# Antibody swaps against the probable Fe(2+)-trafficking protein

The target is the probable Fe(2+)-trafficking protein from unclassified Gammaproteobacteria.

Target sequence, possibly a single domain: MTDKIFCKLLQEELPRLDAPPFPGAKGEEIFRHYSAKAWQQWQDLQTMLINEKHLNMMDKAHRRYLTEQRTQFFAGADVDQAEGYTAPEL

Starting Fv, with heavy (H:) and light (L:) chains each numbered sequentially: VH: QVQLQQSGAEVKKPGESLKISCEASGYRFTRSNIGWVRQMPGKGLEWMGIIIPRINYIRYSPPFQGQVTITADRSITTAYLEWSSLKASDTAMYYCARKDTEGDILGYDPWGQGTLVTVSS VL: DIQMTQSPDSLAVSLGERATINCESSQTLSSTYDDKDYLAWYQQKPGQPPKLLISWASNRASGVPDRFSGSGSGTSFTLTISSLQAEDVAVYYCQQQLRVPYTFGQGTRLEIK

The predicted pose of the binder on its target:
């Protein structure tokens, strides 16, 4: 992917995602405003949250929790931090 | 509005450690990125790095990578710049500055008042 | 890295006259996606921290007098002071914020002739 986008989260021009990360308006919004690197930052945090809080992906409440955390991550609100997590430099 | 208060001037010797602070006041600390800028005596502005406190994401300008450490403590709305071992060439004015990630302003606004660091034998 | 070069390095202008400061970037500062120019201008008076003058190449920051204006796009930008006042004696910097590191120009010293 040669196209770049100004990433609202990381505040620099970076390579964009190849496609919306999931269907619907929220996936499209992420695709239009955030970089592949920002999405990877969220993916890393999500993995840490799942492991640290022992989340079960078959549990609707746990999926809702992660969706809320994703929304806060990209919307600039405070998010929960996994113990020991440090955002990777890429 | 947001204000940035920096710690006071420092006089140090080579090899000593130092951690200077930048305290933000206002309710938008977690919506702001904090940058650090060096100005050596009589010289221009040099961008050192930035931290996004709410996700603890840090980027450095290449000359400063591995030379300083940028951190933040969200509970007291404070960013830090730290040296483990100061050099005489670290003598400079150090500014912190806020980058709003939500509004339509590009650039740093406001700036802290600066912290003068003097490193001499 | 995007290099930022200002010209001239220093400038002397009579009170009430026009001052023009140029800034050139080594790469375009226009994002290909939103077509905005990621350039800011700052004023630094002696003994003070820098102050934001211009956002987005042409948008004056809050409280900045009308005599300050920014123009240009892509790789070439201009700061103009239409009628120089005594309090405008300062060093002026451009800065790009399109890509990390957010580089500054070397500065332009403005003095009263």
């Amino acid at each position: 992917m040669t196209d770049k986008i100004f990433c609202k989260l990381l505040q620099e021009e970076l390579p964009r995602l190849d496609a919306p990360p999931f269907p619907g308006a929220k996936g499209e919004e992420i695709f239009r405003h955030y970089s592949a690197k920002a999405w990877q930052q969220w993916q890393d945090l999500q993995t840490m949250l799942i492991n640290e809080k022992h989340l079960n992906m078959m549990d609707k409440a746990h999926r809702r929790y992660l969706t809320e955390q994703r929304t806060q991550f990209f919307a600039g609100a405070d998010v929960d931090q996994a113990e020991g997590y440090t955002a990777p430099e890429l | 509005q947001v204000q940035l208060q920096q710690s006071g001037a420092e006089v140090k010797k080579p090899g000593e450690s130092l951690k200077i602070s930048c305290e933000a006041s206002g309710y938008r600390f977690t919506r702001s990125n904090i940058g650090w800028v060096r100005q050596m005596p009589g010289k221009g502005l040099e961008w050192m790095g930035i931290i996004i406190p709410r996700i603890n994401y840090i980027r450095y300008s290449p000359p400063f990578q591995g030379q300083v450490t940028i951190t933040a403590d969200r509970s007291i709305t404070t960013a830090y710049l730290e040296w483990s071992s100061l050099k005489a060439s670290d003598t400079a004015m150090y500014y912190c500055a806020r980058k709003d990630t939500e509004g339509d302003i590009l650039g740093y606004d406001p700036w802290g008042q600066g912290t003068l660091v003097t490193v001499s034998s | 890295d995007i290099q930022m070069t200002q010209s001239p390095d220093s400038l002397a202008v009579s009170l009430g006259e026009r001052a023009t400061i140029n800034c050139e970037s080594s790469q375009t500062l226009s994002s290909t996606y939103d077509d905005k120019d990621y350039l800011a201008w700052y004023q630094q008076k002696p003994g003070q921290p820098p102050k934001l003058l211009i956002s987005w190449a042409s948008n004056r920051a809050s409280g900045v007098p009308d005599r300050f204006s920014g123009s240009g796009s892509g790789t070439s930008f201009t700061l103009t002071i239409s009628s120089l006042q005594a309090e405008d004696v300062a060093v002026y910097y451009c800065q790009q914020q399109l890509r990390v590191p957010y580089t500054f120009g070397q500065g332009t010293r403005l003095e009263i002739k």

All structures, and all gains and losses in binding, are computed rather than measured.

## Round 1: H:T30Y and H:I52P

H:T30 in CDR-H1 has no stable target contact, while H:I52 in CDR-H2 rests on the target's L10. The mutant is classed as strongly reducing predicted affinity, so the starting design remains the baseline. No reliable binding pose emerges. Proline may remove hydrophobic contact and distort the loop, but its effect cannot be separated from the tyrosine's.

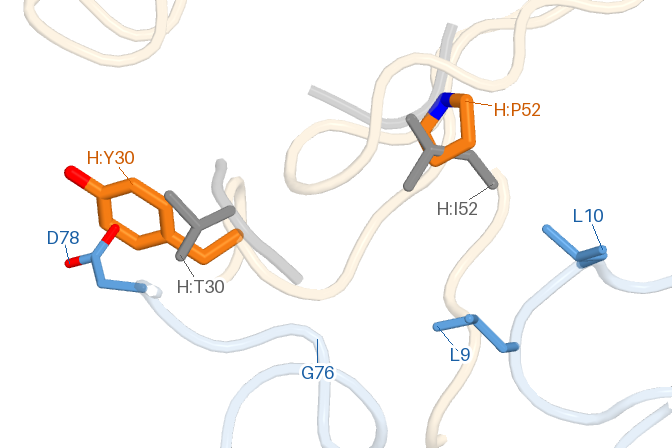
H:T30Y and H:I52P near target L9, L10, G76 and D78, with old side chains gray, new ones orange and target residues blue. Throughout, dashed lines are the polar contacts of just the one model drawn; the text follows the consensus of the predictions, so the two can differ.

## Round 2: L:S31H and L:L98Y

L:S31 in CDR-L1 grazes the target's F6 and E13. L:L98 in CDR-L3 lies against that glutamate, and their backbones share a hydrogen bond. With these swaps, predicted binding falls far below the baseline. The antibody's placement becomes uncertain, perhaps because the larger rings crowd this patch.

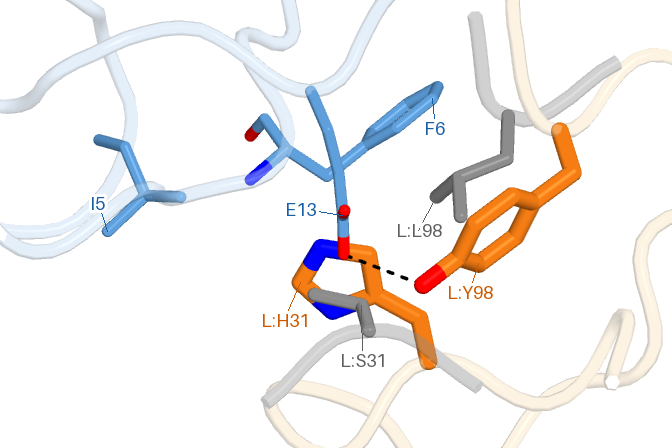
L:S31H and L:L98Y with target I5, F6 and E13.

## Round 3: H:N56S and H:R59H

In CDR-H2, H:N56 makes no lasting contact, while H:R59 forms a salt bridge with the target's E12, near its like-charged K37. According to the prediction, this variant binds far worse than the baseline. It has no dependable pose. Histidine is shorter and mostly uncharged, so loss of the salt bridge is a plausible cause.

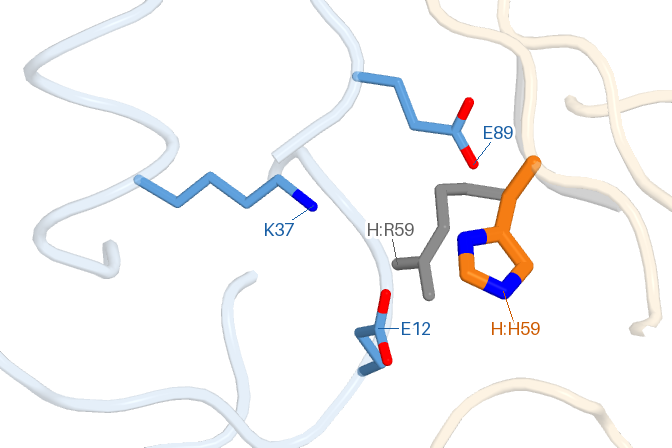
H:R59H laid onto the baseline pose, with target E12, K37 and E89.

## Round 4: H:R59Y and L:L98K

H:R59 pairs with the target's E12, and L:L98 sits against the neighboring E13. This combination is worth a look because it sharply impairs predicted binding, leaving the baseline unchanged. The complex cannot be modelled with confidence. A lysine near a glutamate might seem attractive, but any benefit is apparently outweighed by losing arginine's charge, leucine's fit or both.

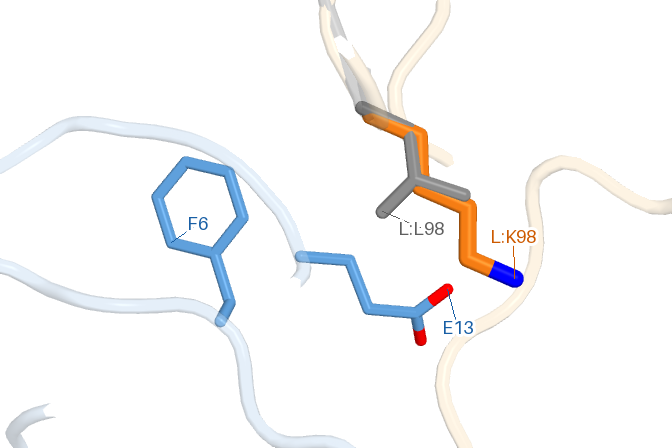
L:L98K laid onto the baseline pose, with target F6 and E13.

## Round 5: L:D34L and L:L98I

L:D34 in CDR-L1 has no regular partner, while L:L98 meets the target's E13 through packing and a backbone bond. The mutant's computed classification is affinity-reducing, and the baseline stays.

The antibody takes a different pose, with L:L34 against the target's Y65 and the backbone of L:I98 bonded to the target's K53. The added hydrophobic residue may favor another site, or isoleucine's branching near the backbone may suit the original site poorly.

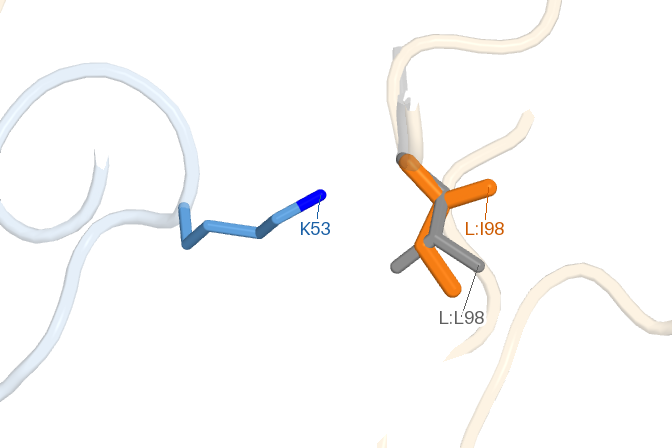
L:L98I with target K53, the old binder laid onto the new pose.

## Round 6: H:K99D and L:R99Q

H:K99 in CDR-H3 leans on the target's Q11. L:R99 in CDR-L3 forms a salt bridge with the target's E13, close to its K4. What happens to predicted binding is a steep drop from the baseline. No trustworthy pose is found. Both swaps make the binder more negative opposite the target's acidic E12 and E13, which probably works against association.

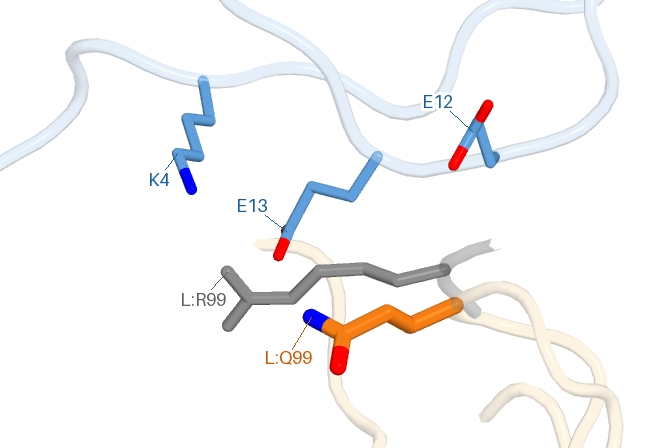
L:R99Q with target K4, E12 and E13.

## Round 7: L:Y33L and L:L98A

L:Y33 in CDR-L1 covers the target's I5, and L:L98 contacts the target's E13. The prediction has this variant binding much worse than the baseline.

L:L33 still reaches I5, and L:A98 keeps the backbone bond to E13 but loses the packing. L:R99 also moves clear of the target's K4. The smaller side chains probably bury too little surface, though neither swap is tested alone.

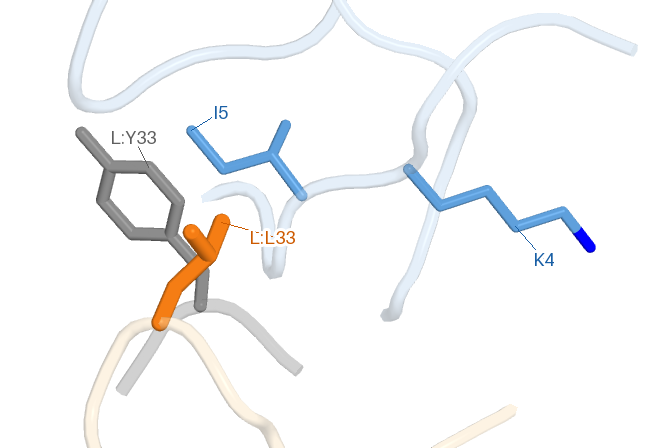
L:Y33L with target K4 and I5, the old binder laid onto the new pose.

## Round 8: L:K36R and L:Y102F

L:K36 in CDR-L1 has no persistent contact, while L:Y102 in CDR-L3 hydrogen-bonds to the backbone of the target's Q11. The pair is worth a look because it improves predicted binding, and both swaps enter the baseline.

L:R36 remains without a partner, and L:F102 settles against the target's E12. H:Y57 gains a hydrogen bond to E12 as the L:V100 backbone loses one. H:Y57 and H:K99 stop packing against the target's Q41 and Q11, respectively. Removing the hydroxyl may allow a better fit around E12, although the arginine could also contribute.

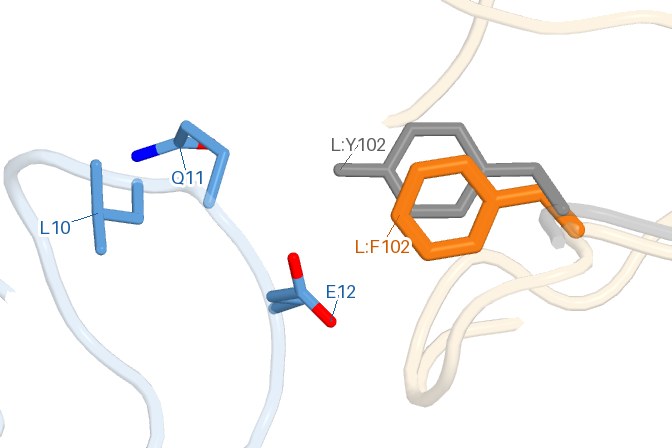
L:Y102F with target L10, Q11 and E12.

## Round 9: H:R28K and H:I52E

H:R28 in CDR-H1 makes no consistent contact, while H:I52 touches the target's L10. This mutant is classed as strongly affinity-reducing in the prediction and is dropped. Its pose is unresolved. As in round 1, removing a hydrophobic partner from L10 is a likely cause, here with the possible added cost of burying a charge.

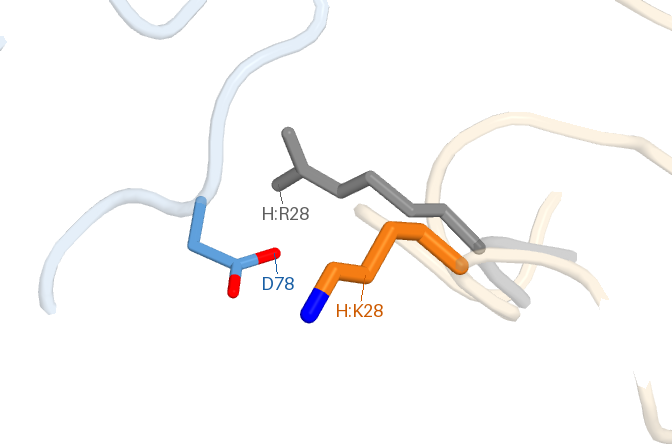
H:R28K laid onto the baseline pose, with target D78.

## Round 10: H:Y57F and H:K99R

H:Y57 in CDR-H2 lies against the target's L10 and K37 and hydrogen-bonds to its E12 and K37. H:K99 hydrogen-bonds to the target's Q11. With these swaps, modelled binding goes down, so the baseline holds.

H:R99 preserves the Q11 bond. H:F57 touches target L10, K37 and Q41 without hydrogen bonding, and H:R59 is no longer near K37. The missing tyrosine hydroxyl seems the likeliest explanation.

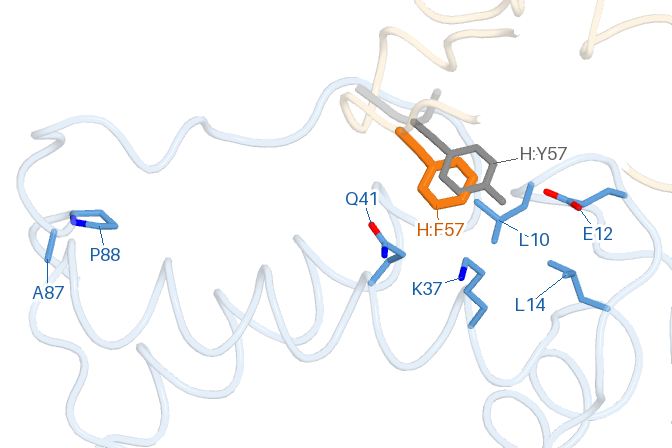
H:Y57F among target residues including L10, E12, K37 and Q41.

## Round 11: H:N56R and H:R59G

H:N56 has no settled contact, and H:R59 supplies the salt bridge to the target's E12. According to the prediction, the variant binds far more weakly than the baseline. No convincing pose forms. An arginine elsewhere in the loop apparently cannot stand in for H:R59, and glycine may also loosen the backbone.

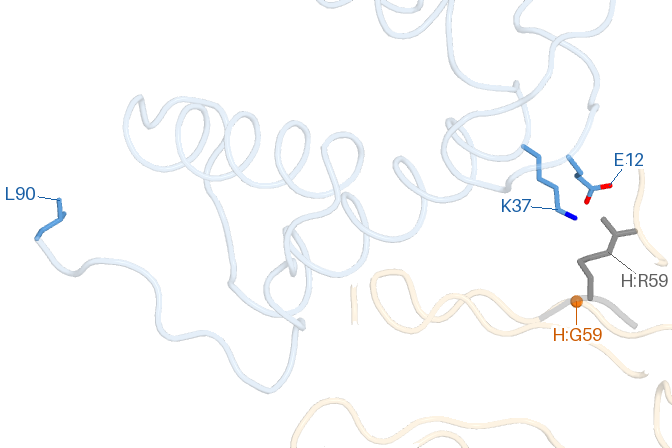
H:R59G with target E12, K37 and L90.

## Round 12: H:Y57L and L:F102Y

H:Y57 engages the target's L10, E12 and K37, and L:F102 also rests on E12. These swaps merit a look because they greatly impair predicted binding, and neither is kept. The binding geometry is uncertain. Since the starting design docks with L:Y102, suspicion falls mainly on losing the ring and hydroxyl of H:Y57.

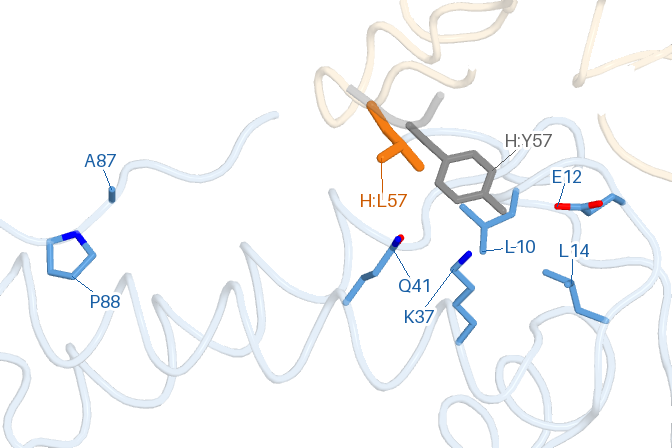
H:Y57L among target residues including L10, E12, K37 and Q41.

## Round 13: L:S31A and L:Y38F

In CDR-L1, L:S31 brushes the target's F6 and E13, while L:Y38 sits against F6. The mutant's predicted classification is affinity-enhancing, and it becomes the baseline.

Both new residues keep those contacts, and L:T32 now reaches the target's I5. H:I55 leaves the target's F73, and H:Y57 loses its hydrogen bond to the target's K37. Shedding hydroxyls may make the loop easier to bury against the nonpolar I5 and F6.

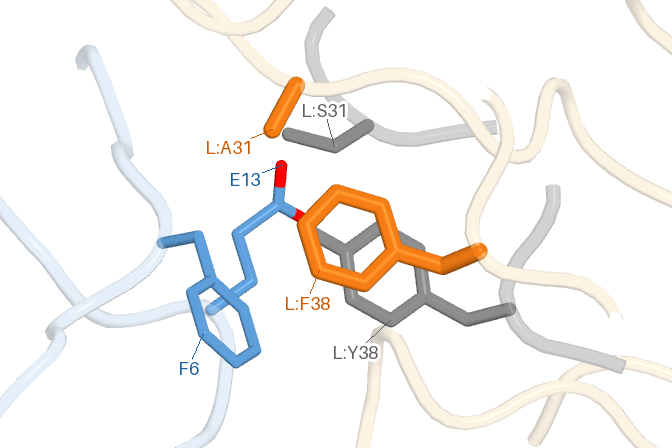
L:S31A and L:Y38F with target F6 and E13.

## Round 14: H:N33P and L:T32L

H:N33 in CDR-H1 only skims the target's Q11, and L:T32 in CDR-L1 contacts the target's I5. What happens to predicted binding is that it goes up, so both swaps join the baseline.

H:P33 still skims Q11, while L:L32 spans the target's I5 and R16. L:R99 no longer sits near the target's like-charged K4. Broader packing by leucine may explain the gain, though proline could help by stiffening its loop.

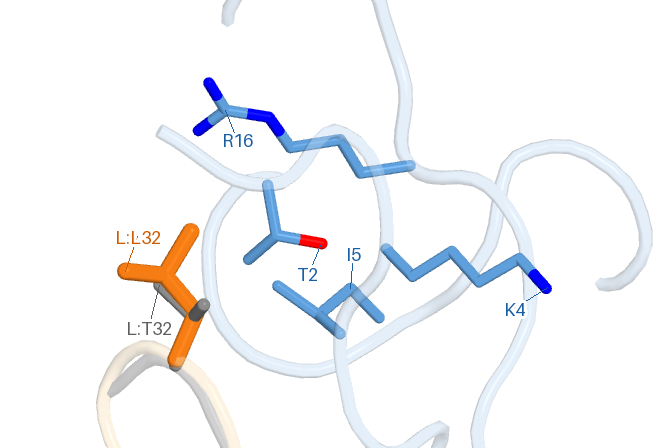
L:T32L with target T2, K4, I5 and R16.

## Round 15: H:R31E and L:L98A

H:R31 in CDR-H1 lies over the target's G76, and L:L98 still meets the target's E13. The prediction has this variant binding worse than the baseline, and it is set aside. H:E31 hardly reaches G76, and L:A98 again retains only the backbone bond. Lost packing at either site could account for the decline.

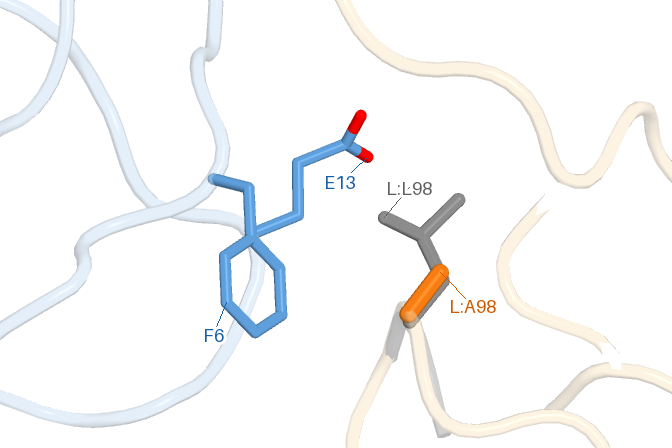
L:L98A with target F6 and E13.

## The resulting design: H:N33P, L:S31A, L:T32L, L:K36R, L:Y38F and L:Y102F

The best design is the baseline from round 14. It has a confidently modelled interface and is predicted to bind far better than the start.

Final sequence: VH: QVQLQQSGAEVKKPGESLKISCEASGYRFTRSPIGWVRQMPGKGLEWMGIIIPRINYIRYSPPFQGQVTITADRSITTAYLEWSSLKASDTAMYYCARKDTEGDILGYDPWGQGTLVTVSS VL: DIQMTQSPDSLAVSLGERATINCESSQTLSALYDDRDFLAWYQQKPGQPPKLLISWASNRASGVPDRFSGSGSGTSFTLTISSLQAEDVAVYYCQQQLRVPFTFGQGTRLEIK

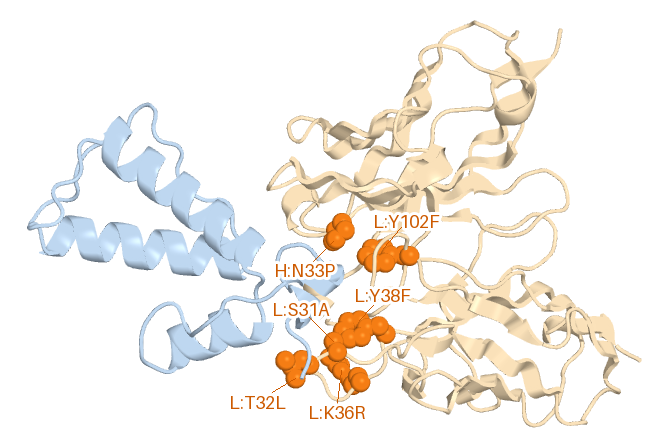
The whole final complex, with the target pale blue, the binder pale orange and side chains that differ from the start as orange spheres.

## What the predictions favor

Because swaps come in pairs, preferences at single positions are inferences. The interface centers on the target's loop residue L10 and its Q11 to E13 strand. Here the predictions favor positive partners for the glutamates, H:R59 for E12 and L:R99 for E13, and a hydrogen-bond donor such as H:K99 for Q11. They also favor aliphatic packing from H:I52 on L10 and L:L98 on E13, and a tyrosine at H:57, whose hydroxyl reaches E12.

Other sites favor less polar side chains: L:F102 against the target's E12, and L:A31, L:L32 and L:F38 around its I5 and F6, alongside the retained aromatic L:Y33.

The predictions argue against removing positive charge opposite the acidic strand, putting proline or glutamate at H:52, taking the hydroxyl from H:Y57, or changing the size or shape of L:L98.